The starting design is a 64-residue minibinder that lays its second and third helices against 8-oxo-dGTP diphosphatase from Legionella, at a site formed mostly by loops. All structures and binding effects described here are computed, not measured.

Target sequence: MGQKGTKNIRVVRPENIEDRPQLTSCIILTFDKRILLQKRPDTWRTYPGYVCCFGGHVEKGELPLNAIRRELQEELGANAAATDLIQLSRYSESITHFKEIIHGFFWHDKYNTITGCYEGEAYYLNHISELNNVPLVMDDVPWLIECSGEKGLLPDNVS

Starting binder: MDKKVKEMIDNMTKKEIAKFIYDYTGEYYKLKDKVEKGRATEEEEKMYKEADEAFDYLIEKLDA

Backbone model:
Amino acid sequence: MGQKGTKNIRVVRPENIEDRPQLTSCIILTFDKRILLQKRPDTWRTYPGYVCCFGGHVEKGELPLNAIRRELQEELGANAAATDLIQLSRYSESITHFKEIIHGFFWHDKYNTITGCYEGEAYYLNHISELNNVPLVMDDVPWLIECSGEKGLLPDNVS
Amino acid sequence: MDKKVKEMIDNMTKKEIAKFIYDYTGEYYKLKDKVEKGRATEEEEKMYKEADEAFDYLIEKLDA
């Protein structure tokens, strides 16, 4: 995807990432072809009830691809093969003053490996228009959905 | 942000800033996670607020 970003999303070139904290974020298409997001529990201190992608920070010495596979395993019990993960975008967001580089991925759980939701609550979209009804922590959810659509990764039932 | 922390950052080179970020990002995110999930003590909340402000300033200097 060759998009330039949005008002709140700044696309980052590969040569500009090494001096920043790095995170991962992932749009997940479930086995039964729904988009899976994380709803933050009402008991969390920040953004309770808000919806975001699964993901987390890239650890020292860890590749972003391995970081997202680790996070999906920890958060969902998922077994995401490296060859099934598609990098969509590297970006930063205005909500964190563009301080972090986020590696955005798409993953279709085509072998139904998700065993549960062990951090936060599972939130399923049957169609992308349902995002209009939920509070979002960051703009990355609509950004990565747009990137996924541009790559033809979203089935007709959700787009 | 603590005046002494700001003075320290003002005297760092970009190489020193990059190394600091690399070395301390892990601890920053562990602290952030505790705070966001409501598992942090009051002391840890103060530490997180200061760390977050410091990281914002470090990035600002790096981009200057």

Helix 2 runs from the target's Asp19 and Pro21 to its Trp44–Thr46 loop, while helix 3 presents acidic side chains to the target's Arg20, Arg45 and Lys99. Each mutant is compared with the baseline, the best design up to that point. Substituted residues always belong to the binder.

The first mutant has valine in place of Glu36, a helix 2 residue that forms a salt bridge with target Arg40, lies against Thr46 and shares backbone hydrogen bonds with Arg45 and Thr46. The takeaway is that predicted binding holds steady, and the baseline stays. Valine keeps only the backbone bond to Arg45, so the salt bridge appears dispensable.

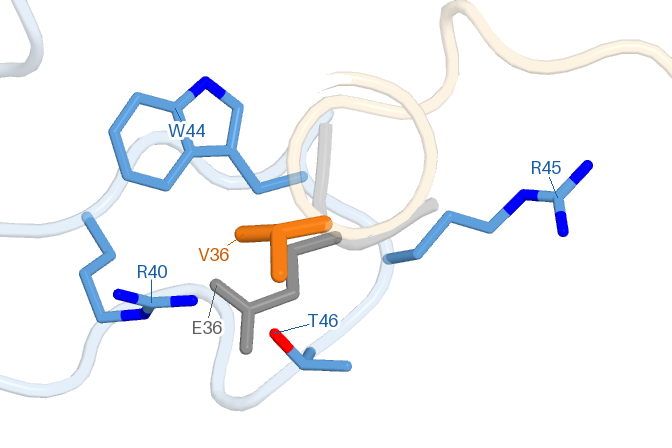
Valine in place of Glu36 near target Arg40, Arg45 and Thr46, with the old side chain gray, the new one orange and target residues blue. These views use one predicted model apiece and draw its polar contacts as dashes; the discussion ignores those that don't recur across predictions.

Next come arginine in place of Asp33, near the like-charged target Glu119, and tyrosine in place of Asp52, which pairs with target Lys99. The combination seems highly unfavorable to predicted binding. No reliable pose emerges; losing the Lys99 pairing may matter, but the two effects cannot be separated.

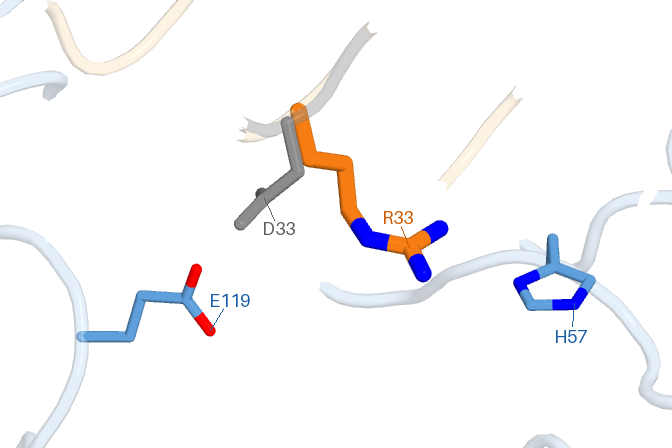
Arginine in place of Asp33, overlaid on the baseline pose beside target His57 and Glu119.

In helix 3, one mutant has aspartate in place of Glu45, the partner of target Arg45, and valine in place of Ile59, which rests against target Arg20 and Lys99. Following these substitutions, the modelled complex is more stable, and both enter the baseline. The shorter side chains keep the same partners, so the contacts do not explain the gain or assign it to either.

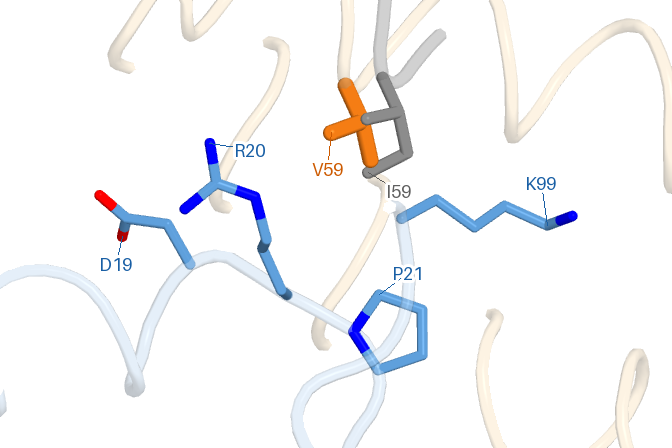
Valine in place of Ile59, with target Arg20, Pro21 and Lys99.

Another mutant has phenylalanine in place of Tyr29, whose ring in helix 2 meets target Pro21, Leu23 and His57 and which hydrogen-bonds to Glu100. Here predicted binding improves, and Phe29 is carried forward. The ring leaves Glu100 and adds contact with target Gln22, while binder Tyr28 takes over the hydrogen bond. Dropping the hydroxyl may let the ring settle better on this largely nonpolar patch.

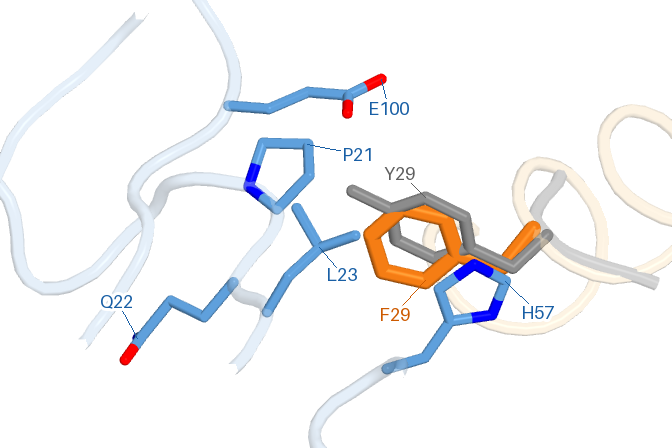
Phenylalanine in place of Tyr29, with target Pro21, Gln22, Leu23, His57 and Glu100.

Asparagine in place of Phe29, the ring on that patch, is combined with asparagine in place of Asp63, which forms a salt bridge with target Arg20. The pair appears strongly unfavorable to computed binding. Asn29 reaches only His57, and Asn63 holds Arg20 by a neutral hydrogen bond. Lost packing and lost charge pairing could both contribute.

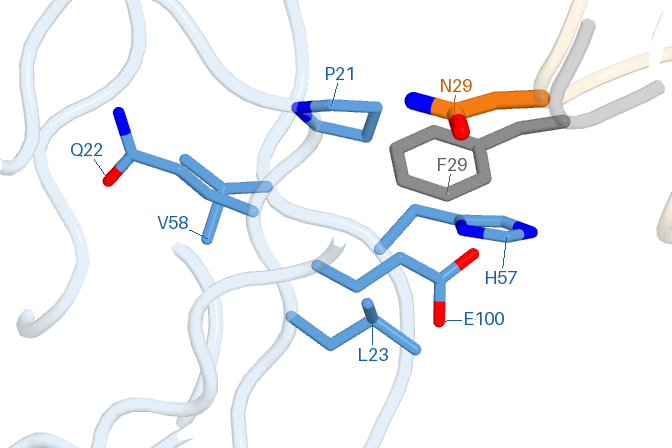
Asparagine in place of Phe29, with target Pro21, Gln22, Leu23 and His57.

Tyrosine in place of Phe29, at the Pro21–His57 patch, comes with alanine in place of Val35, which grazes target Arg45. After these substitutions, the predicted complex is less stable. Tyr29 reclaims Glu100, the Tyr28 bond and the Gln22 contact disappear, and Ala35 still only grazes Arg45. This fits the earlier preference for phenylalanine, though alanine may share the cost.

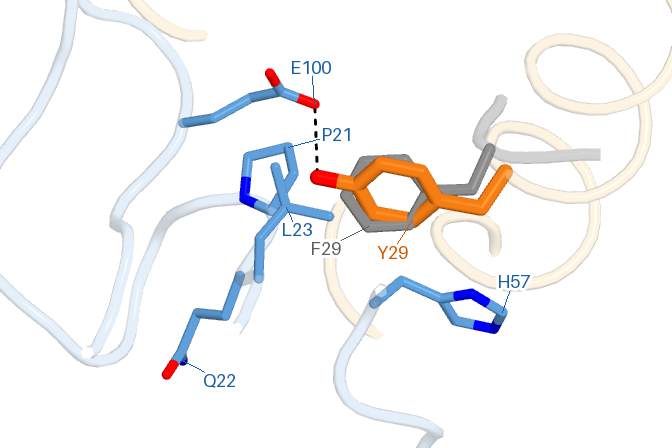
Tyrosine in place of Phe29, with target Pro21, Gln22, Leu23, His57 and Glu100.

The same substitution on that patch is then paired with tyrosine in place of Lys32, which forms a salt bridge with target Glu100. The upshot is that predicted binding deteriorates sharply. Tyr32 merely brushes target Arg40 and Thr46, binder Tyr28 switches from Glu100 to Lys99, and binder Phe55 loses Lys99. Although binder Glu36 regains Arg40, that apparently cannot offset the disruption around Glu100.

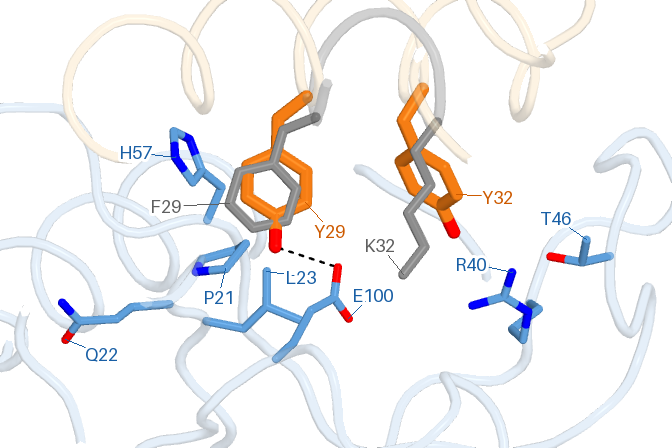
Tyrosines in place of Phe29 and Lys32, with target Pro21, Arg40, Thr46, His57 and Glu100.

A further mutant has arginine in place of Asp23, now only skimming target Lys60, and glutamine in place of Glu36, beside target Arg45 and Thr46. These seem inconsequential for predicted binding and are not kept. Arg23 finds no lasting partner, and Gln36 preserves the backbone bonds and Thr46 packing, none of which requires a charge.

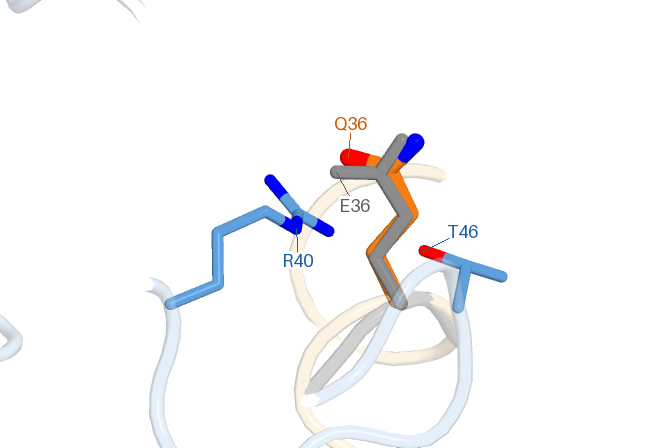
Glutamine in place of Glu36, with target Arg40 and Thr46.

Early in helix 2, glutamate in place of Ala18, which touches target Asp19, accompanies arginine in place of Tyr22, which lies against target Lys60. With both, the modelled complex is about equally stable, leaving the baseline unchanged. Glu18 brings a like charge close to Asp19 while Arg22 forms a salt bridge with it, so the effects may cancel.

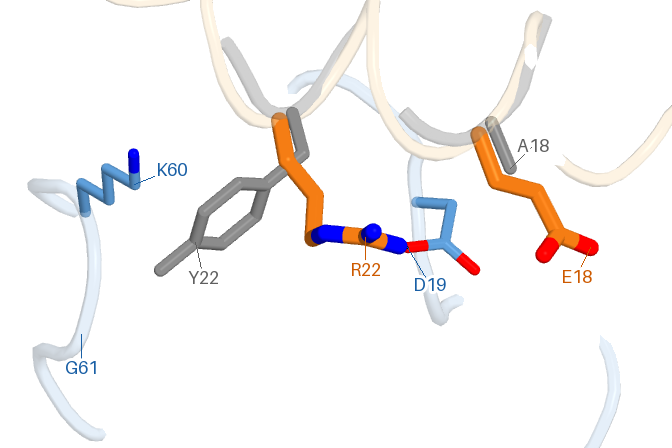
Glutamate in place of Ala18 and arginine in place of Tyr22, with target Asp19 and Lys60.

Serine in place of Phe29 changes only the residue covering target Pro21, Gln22, Leu23 and His57. The result is that computed binding weakens. Serine touches His57 alone, and binder Thr25 loses Pro21, suggesting that a small polar side chain leaves the patch underfilled.

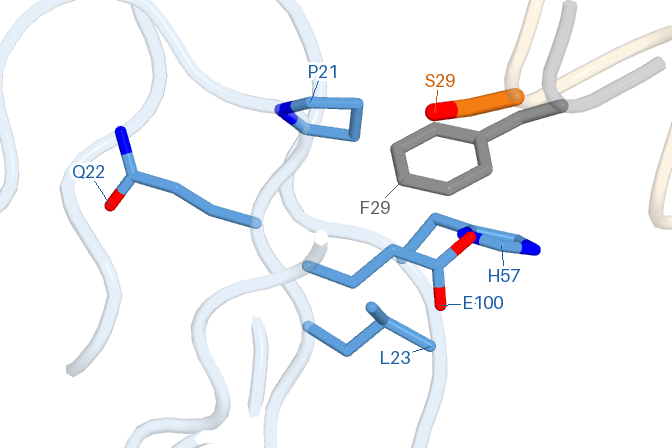
Serine in place of Phe29, with target Pro21, Gln22, Leu23 and His57.

Glutamate in place of Phe29, on the same patch, is combined with phenylalanine in place of Lys37, which lies against target Trp44 and pairs with Glu119. This pairing looks very unfavorable to predicted binding. The model gives no dependable pose. A charge on the nonpolar patch and the removal of a salt bridge are both plausible causes.

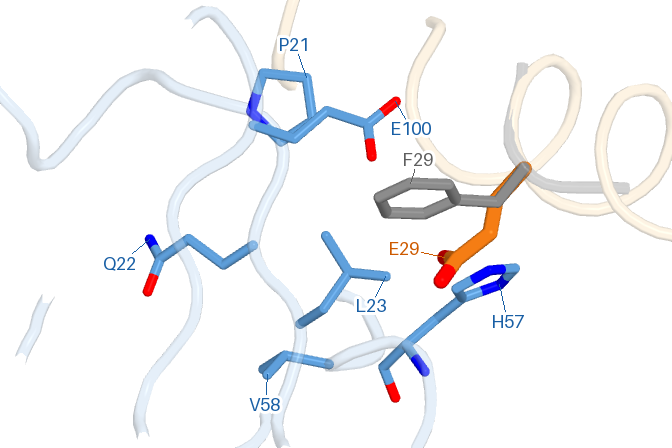
Glutamate in place of Phe29, overlaid on the baseline pose beside target Pro21, Leu23, His57 and Glu100.

Proline in place of Glu36 alters the residue whose backbone bonds to target Arg45 and Thr46. Following this substitution, the computed complex is less stable. Those contacts persist, and binder Arg39 even gains a salt bridge with target Glu119, so the contacts do not account for the decline. Proline may strain helix 2 in a way valine and glutamine do not.

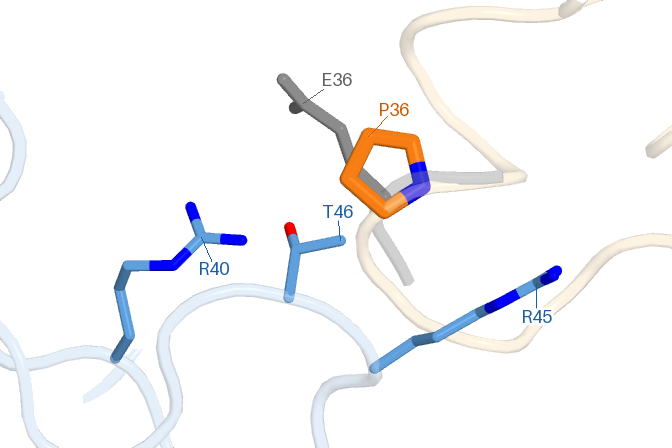
Proline in place of Glu36, with target Arg40, Arg45 and Thr46.

The next mutant has tryptophan in place of Val59, which sits against target Arg20 and Lys99. Here the takeaway is a steep fall in predicted binding. No convincing pose is found, probably because a site that accommodates valine or isoleucine lacks room for an indole ring.

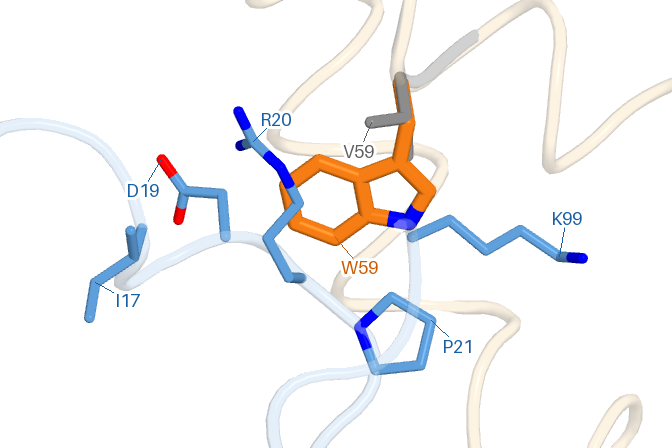
Tryptophan in place of Val59, overlaid on the baseline pose beside target Arg20, Pro21 and Lys99.

Glutamine in place of Phe29 returns to the ring spanning target Pro21, Gln22, Leu23 and His57. It seems unfavorable to modelled binding. Gln29 keeps His57 and hydrogen-bonds to the Gln22 backbone, but leaves Pro21 and Leu23, and binder Tyr28 releases Glu100. The new polar bond appears a poor exchange for broad ring packing.

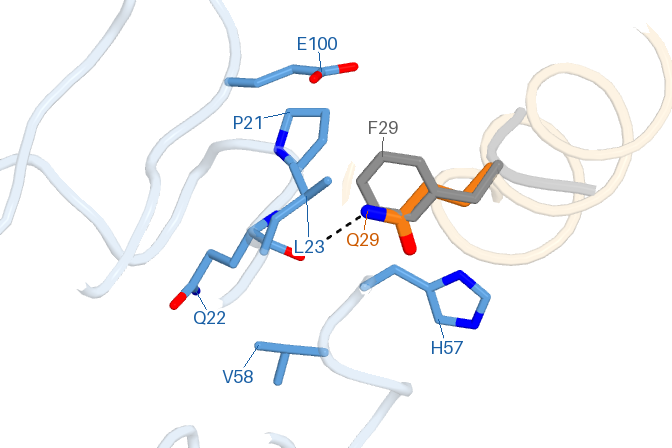
Glutamine in place of Phe29, with target Pro21, Gln22, Leu23 and His57.

Tryptophan in place of Tyr22, against target Lys60, comes with arginine in place of Val59, against target Arg20 and Lys99. After these substitutions, the predicted complex is far less stable. Its pose is uncertain. Arg59 would put bulk and positive charge beside basic residues, although Trp22 may also contribute.

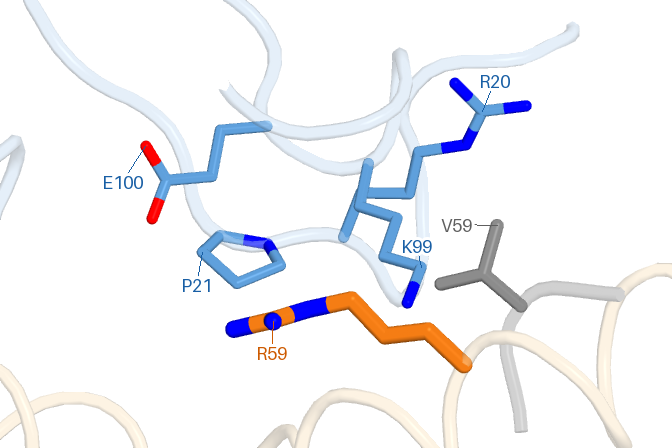
Arginine in place of Val59, with target Arg20, Pro21 and Lys99.

Valine in place of Phe29, on the Pro21–His57 patch, is paired with glutamine in place of Asp33, which now has no consistent partner. The outcome is much weaker predicted binding. Val29 keeps Pro21 and His57 but misses Gln22 and Leu23, while Gln33 contacts target Gly56 and hydrogen-bonds to His57. Binder Lys30 and Lys37 gain target His57 and Glu75 respectively, whereas binder Thr25 loses Pro21. Helix 2 may have shifted, with the new contacts failing to replace the ring.

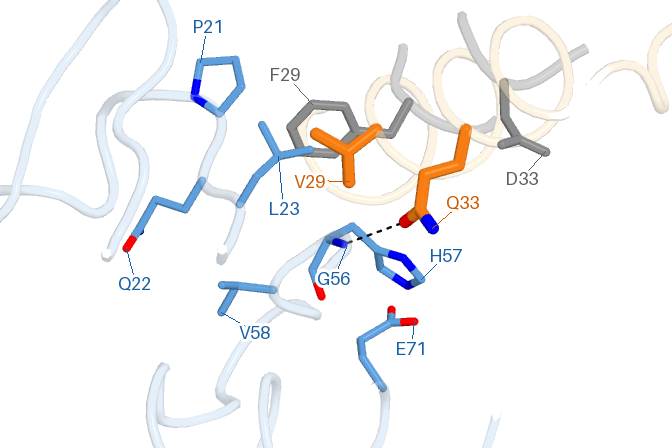
Valine in place of Phe29 and glutamine in place of Asp33, with target Pro21, Leu23, Gly56 and His57.

Lysine in place of Ala18 changes a residue touching target Asp19. It appears to make little difference to predicted binding and is not adopted. Lys18 keeps the contact and adds a salt bridge, which may be worth little at the edge of the interface, where water competes.

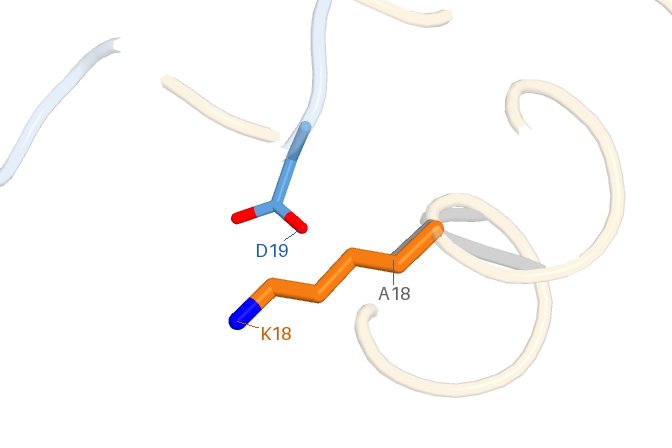
Lysine in place of Ala18, with target Asp19.

The best design overall carries Phe29, Asp45 and Val59. It is predicted to bind far better than the starting design, with a confidently modelled interface.

Final binder: MDKKVKEMIDNMTKKEIAKFIYDYTGEYFKLKDKVEKGRATEEEDKMYKEADEAFDYLVEKLDA

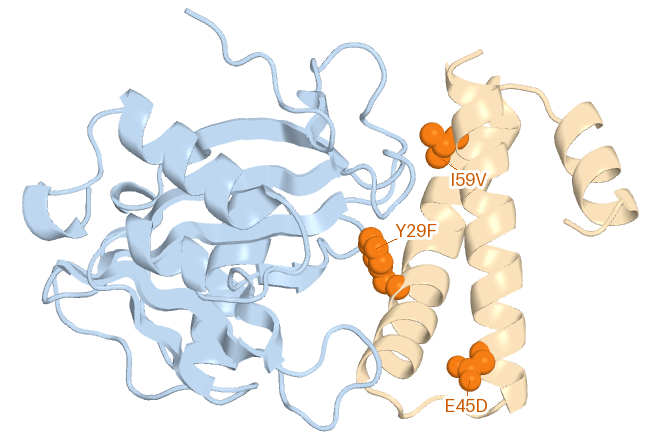
The final complex, with the target pale blue, the binder pale orange and side chains that differ from the start as orange spheres.

For this target, the predictions favor phenylalanine at binder position 29, covering target Pro21, Gln22, Leu23 and His57, with binder Tyr28 supplying the hydrogen bond to Glu100. They also favor a compact aliphatic residue at position 59, against target Arg20 and Lys99. Complementary charges surround these contacts: binder Lys32 and Lys37 meet target Glu100 and Glu119, Asp45 meets Arg45, Asp52 and Asp56 meet Lys99, and Asp63 meets Arg20. These are best kept, although none is removed in isolation. Positions 18, 23 and 36 appear more tolerant. The predictions argue against small or polar residues at 29, bulky ones at 59 and proline at 36.